# Fitting a nanobody around a loop phenylalanine

A phenylalanine on a loop of a lipocalin-like domain-containing protein from Flavobacterium is the centerpiece of this binding site. The starting nanobody surrounds it with framework residues and all three complementarity-determining regions (CDRs).

Target sequence: MKKIGLLLFVLLLISCHSNVKKEDVTKLNGYWEIKQVKFSTGKTKDYKVNETIDYFELKDKHGFRQKVMPQFDGKFQTNGIRENIKVIEKNNAVFIEYNTKFGKWKEEIITIDDSTLVLKNKEKIEYTYKKFKPFSFK

Starting nanobody: QVQLQESGGGLVEAGGSLRLSCLGSGLTFGISLMGWFRQAPGKEREFVASIRISDGYTNYADSVKGRFTISRDNAKNTVYLQMSSLKPEDTAVYYCAGTAGLSSVVWGQGTQVTVSS

Numbering runs sequentially along each chain, without an antibody scheme, making that target residue Phe72. All structures and binding effects here are computed, not measured. Each candidate carries swaps in the nanobody and is compared with its parent, the best design so far, called the incumbent.

## Around Phe72 and its rim

What follows from p.Leu33Phe/p.Tyr57Asp, in CDR1 and CDR2? The pair is predicted to be damaging. In the incumbent, Leu33 rests against target Gln71, Phe72 and Phe135, and Tyr57 against target Gln77. The candidate has no reliable modelled placement, and either added bulk at 33 or the trade of a ring for a charge at 57 could be responsible.

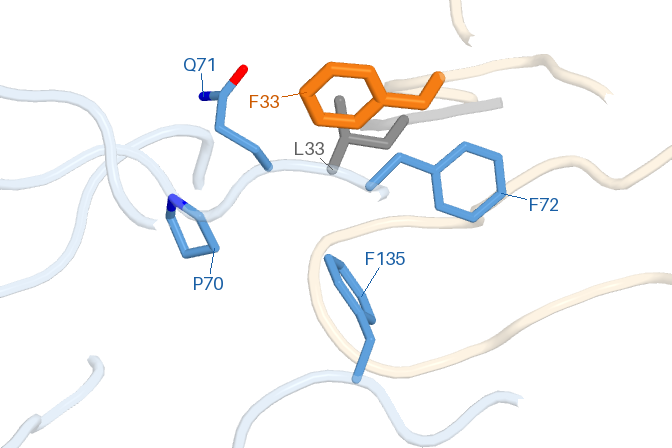
The p.Leu33Phe swap, with the old side chain gray, the new one orange, and target Pro70, Gln71, Phe72 and Phe135 blue. Here and below, any dashes link polar atoms that lie close in one sampled model; the text follows the consensus of the predictions, so the two can differ.

How does p.Ala97Gln, at the base of CDR3, fare? It is predicted to be damaging. Ala97 sets its methyl group against target Phe72. Glutamine's contacts are uncertain, but a longer, polar side chain probably fits poorly beside that ring.

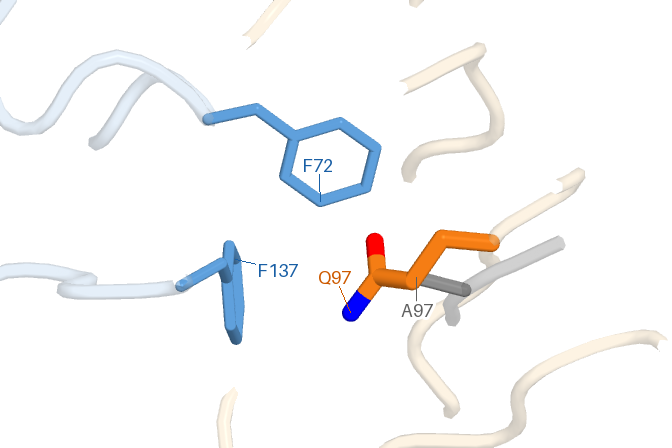
The p.Ala97Gln swap beside target Phe72 and Phe137.

What does p.Phe29Val do in CDR1? This swap is predicted to be tolerated, with essentially no change, so the incumbent stays. Phe29 only grazes target Val49, and valine makes no lasting contact, suggesting that the ring contributes little. Elsewhere, binder Glu44 gains packing against target Lys138.

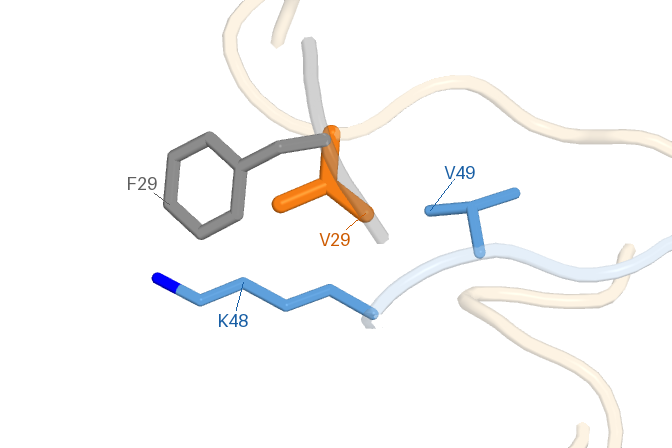
The p.Phe29Val swap with target Lys48 and Val49.

What happens when CDR3 receives p.Ala97Glu/p.Leu102Lys? The predicted effect is damaging. Ala97 touches target Phe72, while Leu102 lies against target Glu33, Asn50, Pro70 and Phe132. Both swaps put charge where a nonpolar side chain was packed, which may carry a cost in shedding water. The new arrangement is unresolved, and neither swap is tested alone.

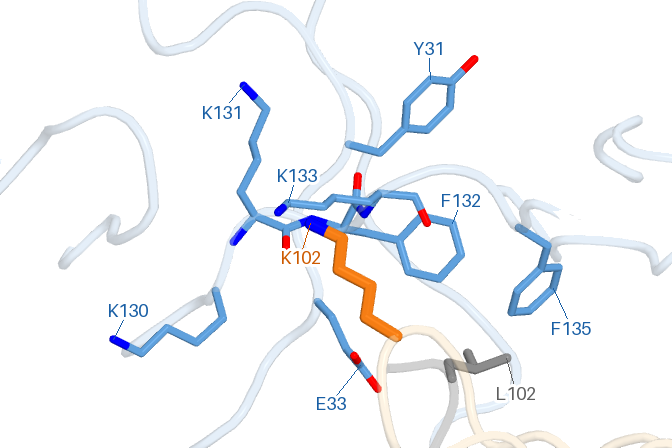
The p.Leu102Lys swap laid onto the earlier design's pose, with target residues including Glu33, Phe132 and Phe135.

## CDR2 and target Glu51, Met69 and Gln77

How does p.Arg52Asn/p.Ser103Phe compare? It is predicted to be damaging. Arg52 in CDR2 lies along target Glu51 and Met69 and hydrogen-bonds to Gln77, whereas Ser103 in CDR3 has no persistent partner. Asparagine may be too short to replace arginine, but no dependable structure emerges, and the new phenylalanine could also matter.

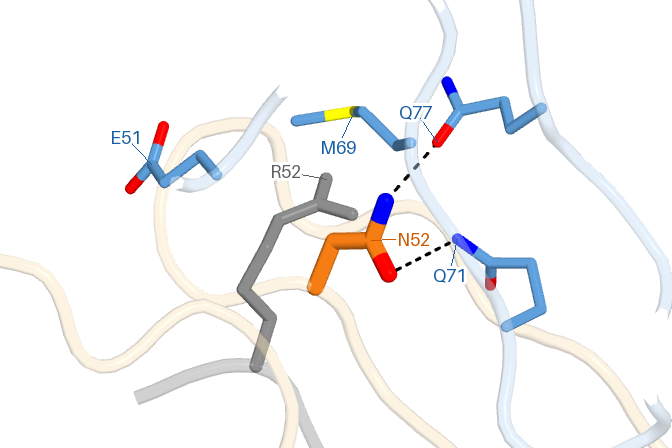
The p.Arg52Asn swap among target Glu51, Met69, Gln71 and Gln77.

What about p.Arg52Lys/p.Gly98Val? Together they are predicted to be damaging. Lysine keeps the charge but lacks arginine's flat, hydrogen-bonding tip. Valine adds bulk in CDR3, where Gly98 just brushes target Phe72. With the candidate's placement uncertain, both explanations remain open.

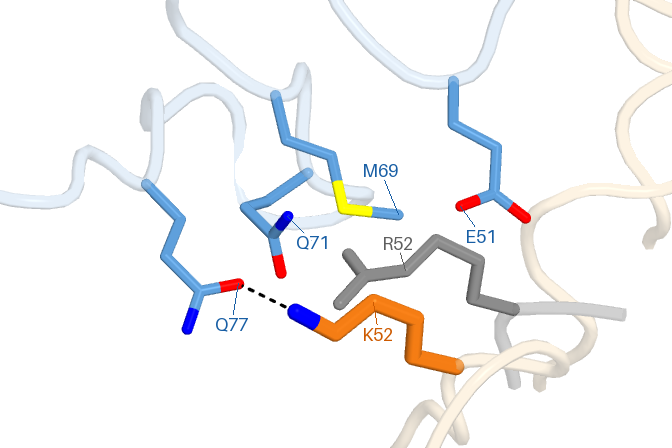
The p.Arg52Lys swap with target Glu51, Met69, Gln71 and Gln77.

What is the effect of p.Tyr57Val? The swap is predicted to be damaging. Tyr57 leans on target Gln77, and a short, branched valine probably cannot cover the same surface. Although the new contacts are unknown, this single swap shows that position 57 matters to the prediction.

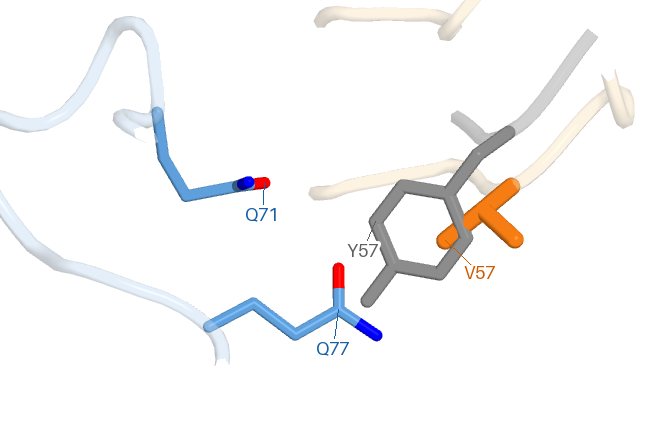
The p.Tyr57Val swap near target Gln71 and Gln77.

## CDR1 between target Asn50 and Phe72

Where does p.Leu33Gly/p.Gly98Thr leave the design? The pair is predicted to be tolerated, about level with the incumbent, and is not kept. Leucine's packing against target Gln71, Phe72 and Phe135 dwindles to a glancing contact with Phe72. Thr98 only skims that ring, as glycine did, and binder Leu102 loses target Pro70. The contacts do not explain why these losses cost so little.

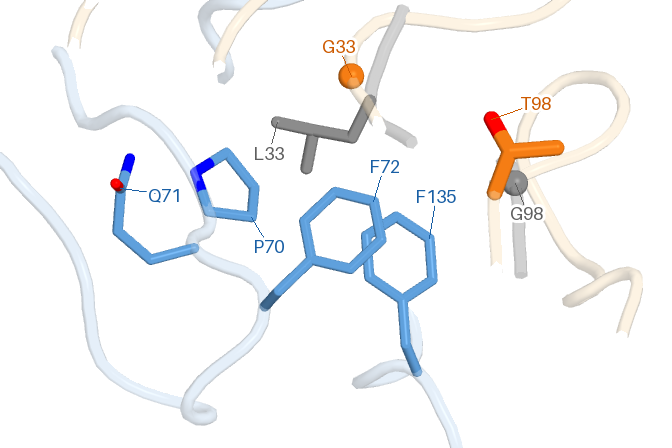
The p.Leu33Gly/p.Gly98Thr swaps with target Pro70, Gln71, Phe72 and Phe135.

What comes of p.Leu33Arg/p.Gly35Asp? This candidate is predicted to be severely damaging. Leu33 and, more faintly, Gly35 both touch target Phe72. No trustworthy placement is found, but opposite charges are plausibly poor company for a nonpolar ring. The pair cannot show how much each swap costs.

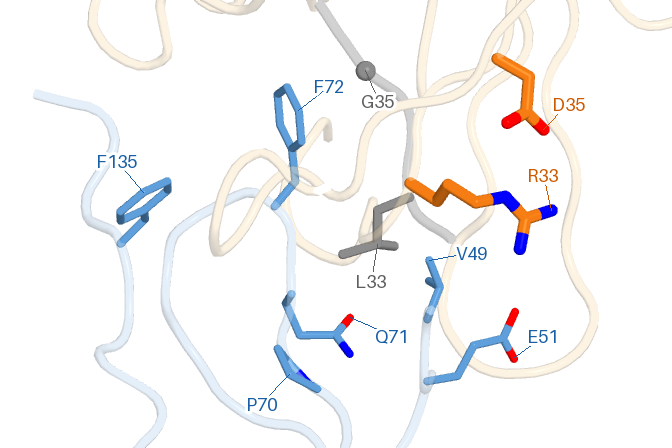
The p.Leu33Arg/p.Gly35Asp swaps with target residues including Gln71, Phe72 and Phe135.

How does p.Leu33Phe behave alone? By itself it is predicted to be damaging. Phenylalanine stays hydrophobic, so the likely problem is fitting a rigid ring where leucine meets target Phe72 and Phe135. Its contacts are unresolved, but crowding would also agree with the earlier tolerance of glycine.

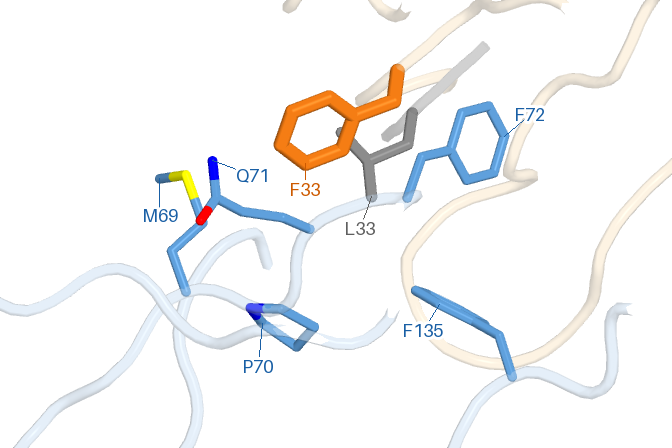
The p.Leu33Phe swap with target Met69, Pro70, Gln71, Phe72 and Phe135.

What do p.Ser32Arg/p.Gly101Leu bring to CDR1 and CDR3? They are predicted to be damaging. Ser32 hydrogen-bonds to the backbone of target Asn50, and Gly101 lightly touches target Glu33 and Lys48. Either larger replacement might obstruct a close approach, though the candidate's geometry is too uncertain to tell.

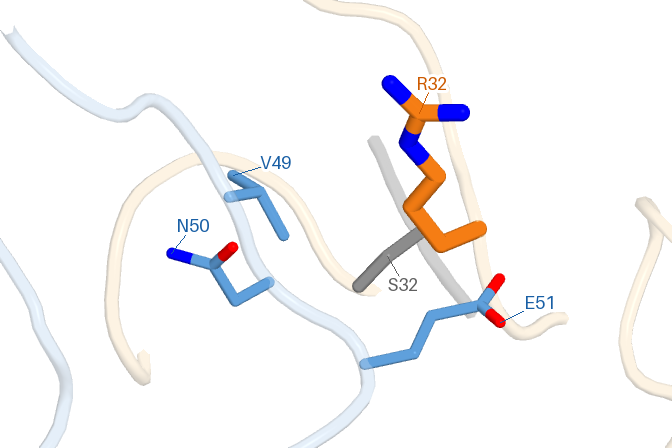
The p.Ser32Arg swap beside target Val49, Asn50 and Glu51.

## Along the backbone of target Pro70

What results from p.Phe29Ser/p.Arg52Tyr? The pair is predicted to be advantageous and becomes the incumbent. Tyr52 keeps arginine's packing against target Glu51 and Met69, but exchanges the hydrogen bond to Gln77 for one to the Pro70 backbone. Ser29 gives up a faint contact with target Val49, and binder Leu102 loses target Phe132. A ring tipped with a hydroxyl plausibly suits this partly nonpolar patch, although neither swap is isolated.

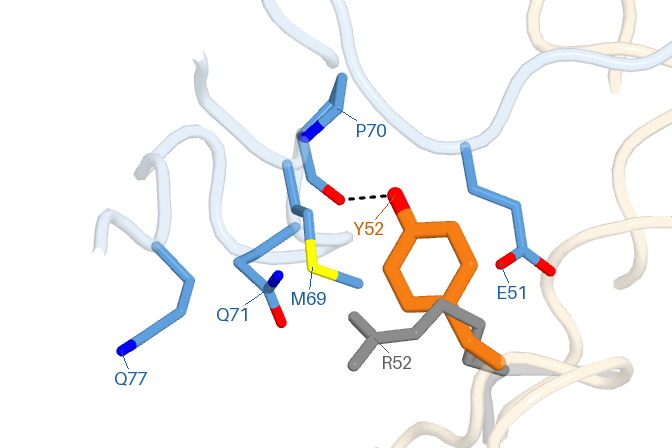
The p.Arg52Tyr swap with target Glu51, Met69, Pro70, Gln71 and Gln77.

How does this incumbent respond to p.Tyr52Phe/p.Gly98Asn? The change is predicted to be severely damaging. Phenylalanine lacks the hydroxyl that can bond to the backbone of target Pro70, while asparagine adds a polar group near target Phe72. Either could contribute, and no reliable structure is available.

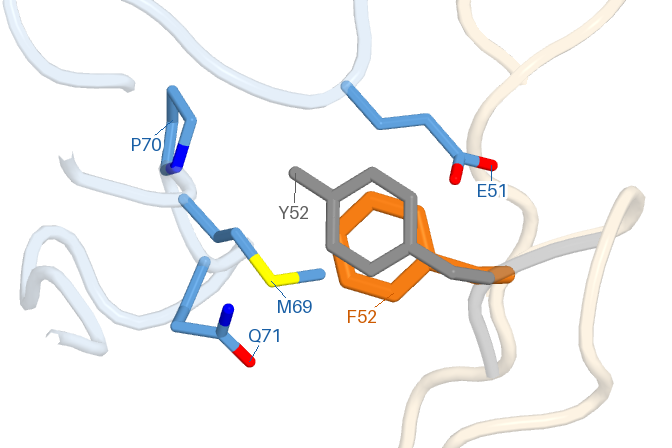
The p.Tyr52Phe swap with target Glu51, Met69, Pro70 and Gln71.

What does p.Leu33Arg do on its own? It is predicted to be severely damaging. Leu33 sits against target Phe72 in this incumbent, and a long, charged side chain probably cannot settle there. Arginine's position is undetermined, but its penalty needs no accompanying swap at 35.

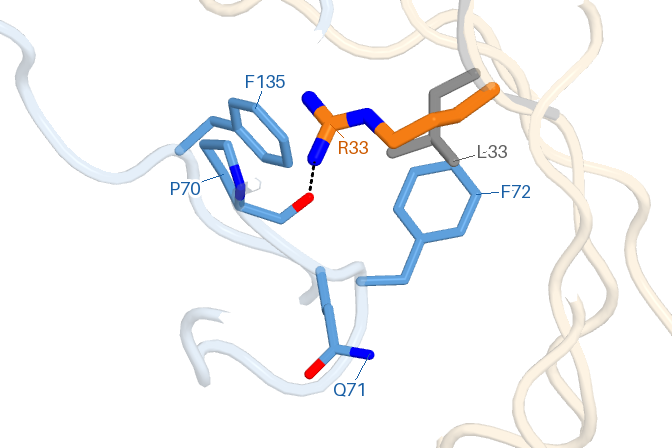
The p.Leu33Arg swap with target Pro70, Gln71, Phe72 and Phe135.

## Around the target's Glu51 loop

How do p.Ser54Arg/p.Ala100Val, in CDR2 and CDR3, fare? They are predicted to be advantageous, and both carry forward. Ser54 hydrogen-bonds to target Glu51; Arg54 makes a backbone hydrogen bond with it and also packs against it. Position 100 has no stable target contact before or after.

Elsewhere, binder Ser32 regains its bond to the target Asn50 backbone, binder Asp55 gains a backbone hydrogen bond with target Glu51, and binder Leu102 shifts from target Phe135 to Phe132. Positive charge near the glutamate may help, but valine could also act by shaping CDR3.

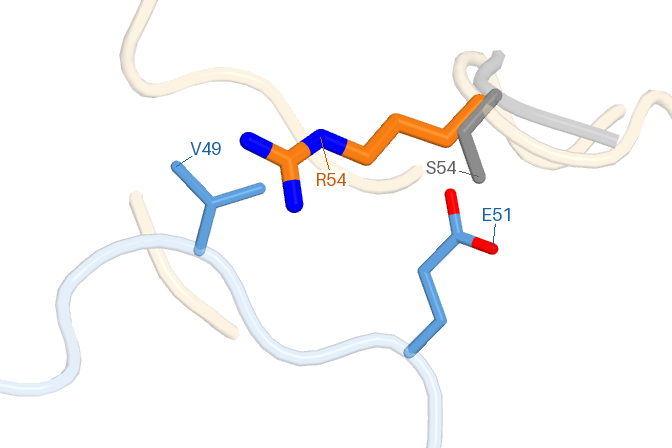
The p.Ser54Arg swap beside target Val49 and Glu51.

What happens with p.Tyr52His/p.Tyr57Ser? The predicted effect is severely damaging. Tyr52 covers target Glu51, Met69 and Pro70 and bonds to the Pro70 backbone. Tyr57 now rests on target Met69 and Gln77, hydrogen-bonding to the latter. The shorter replacements cannot be placed with confidence, but probably sacrifice both reach and packing.

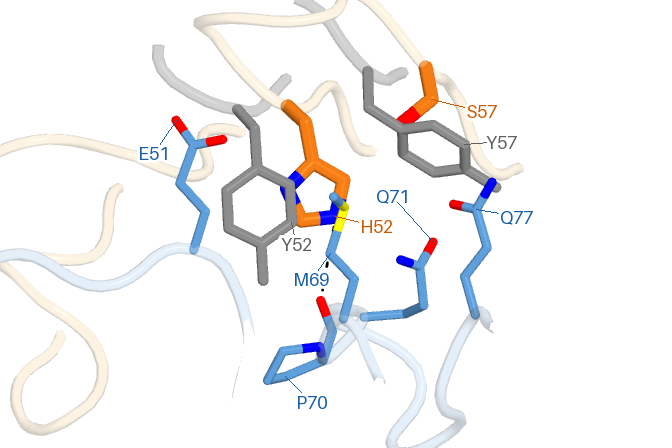
The p.Tyr52His/p.Tyr57Ser swaps with target Glu51, Met69, Pro70, Gln71 and Gln77.

What does p.Asp55Ser change in CDR2? It is predicted to be advantageous and gives a new incumbent. Asp55 holds a negative charge close to target Glu51. Serine keeps the backbone hydrogen bond and adds another bond to that glutamate. Replacing repulsion with a neutral donor likely outweighs the lost packing of binder Arg54 on target Glu51 and binder Ala97 on target Phe72.

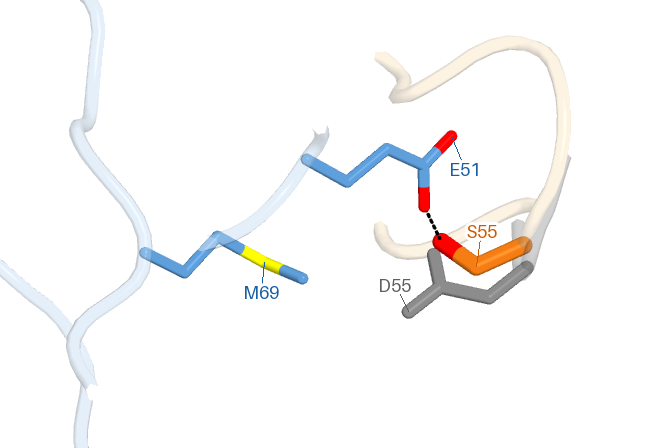
The p.Asp55Ser swap near target Glu51 and Met69.

How does p.Ser32Tyr, in CDR1, compare? The swap is predicted to be severely damaging. Tyrosine trades serine's bond to the target Asn50 backbone for packing against Val49, Glu51 and Pro70. Binder Leu33 gains contact with target Gln71, and binder Tyr52 and Ile53 gain hydrogen bonds with target Met69 and Glu51, respectively.

However, Leu33 loses target Phe135, and binder Tyr57 and Asn59 lose their respective bonds to target Gln77 and Gln71. The large ring seems to shift the interface, and the new contacts apparently do not repay those lost.

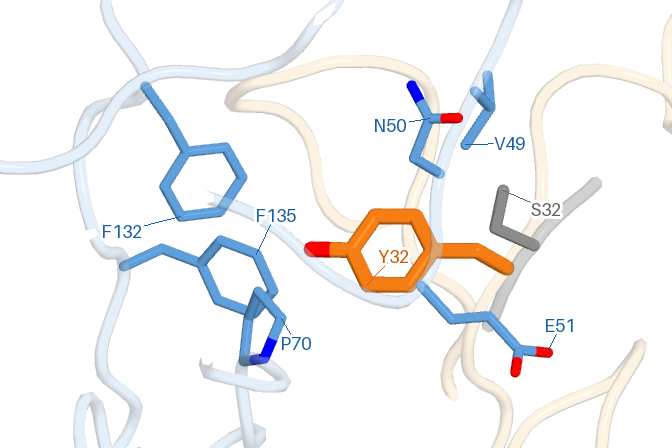
The p.Ser32Tyr swap with target residues including Val49, Asn50, Glu51 and Pro70.

## The whole interface

The best design carries p.Phe29Ser/p.Arg52Tyr/p.Ser54Arg/p.Asp55Ser/p.Ala100Val. Its predicted binding is far better than that of the starting nanobody, and its interface is modelled with confidence.

Final nanobody: QVQLQESGGGLVEAGGSLRLSCLGSGLTSGISLMGWFRQAPGKEREFVASIYIRSGYTNYADSVKGRFTISRDNAKNTVYLQMSSLKPEDTAVYYCAGTVGLSSVVWGQGTQVTVSS

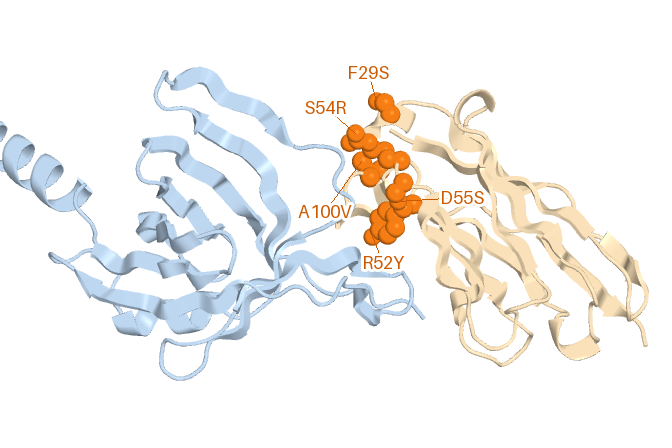
The final complex, with the target pale blue, the binder pale orange and side chains that differ from the start as orange spheres.

The predictions favor an uncharged, largely hydrophobic cradle for target Phe72, formed by binder Leu33, Phe37, Phe47, Ser50 and Thr99. Binder Phe37, Val105 and Trp107 cover target Phe137, and binder Leu102 reaches target Pro70 and Phe132, though most of these positions are never varied. Leucine suits position 33 better than phenylalanine or arginine, and alanine suits 97 better than glutamine.

In CDR2, they favor tyrosines at 52 and 57, which combine packing on target Met69 with hydrogen bonds to the Pro70 backbone and Gln77. Near target Glu51, they prefer a small neutral donor at binder position 55, with Arg54 supported only alongside Val100. In CDR1, a small side chain at 32 that bonds to the target backbone is favored, while position 29 appears permissive.

The predictions argue against charge or substantial extra bulk beside target Phe72, a negative charge next to target Glu51, shortening the CDR2 tyrosines, and a large residue at binder position 32.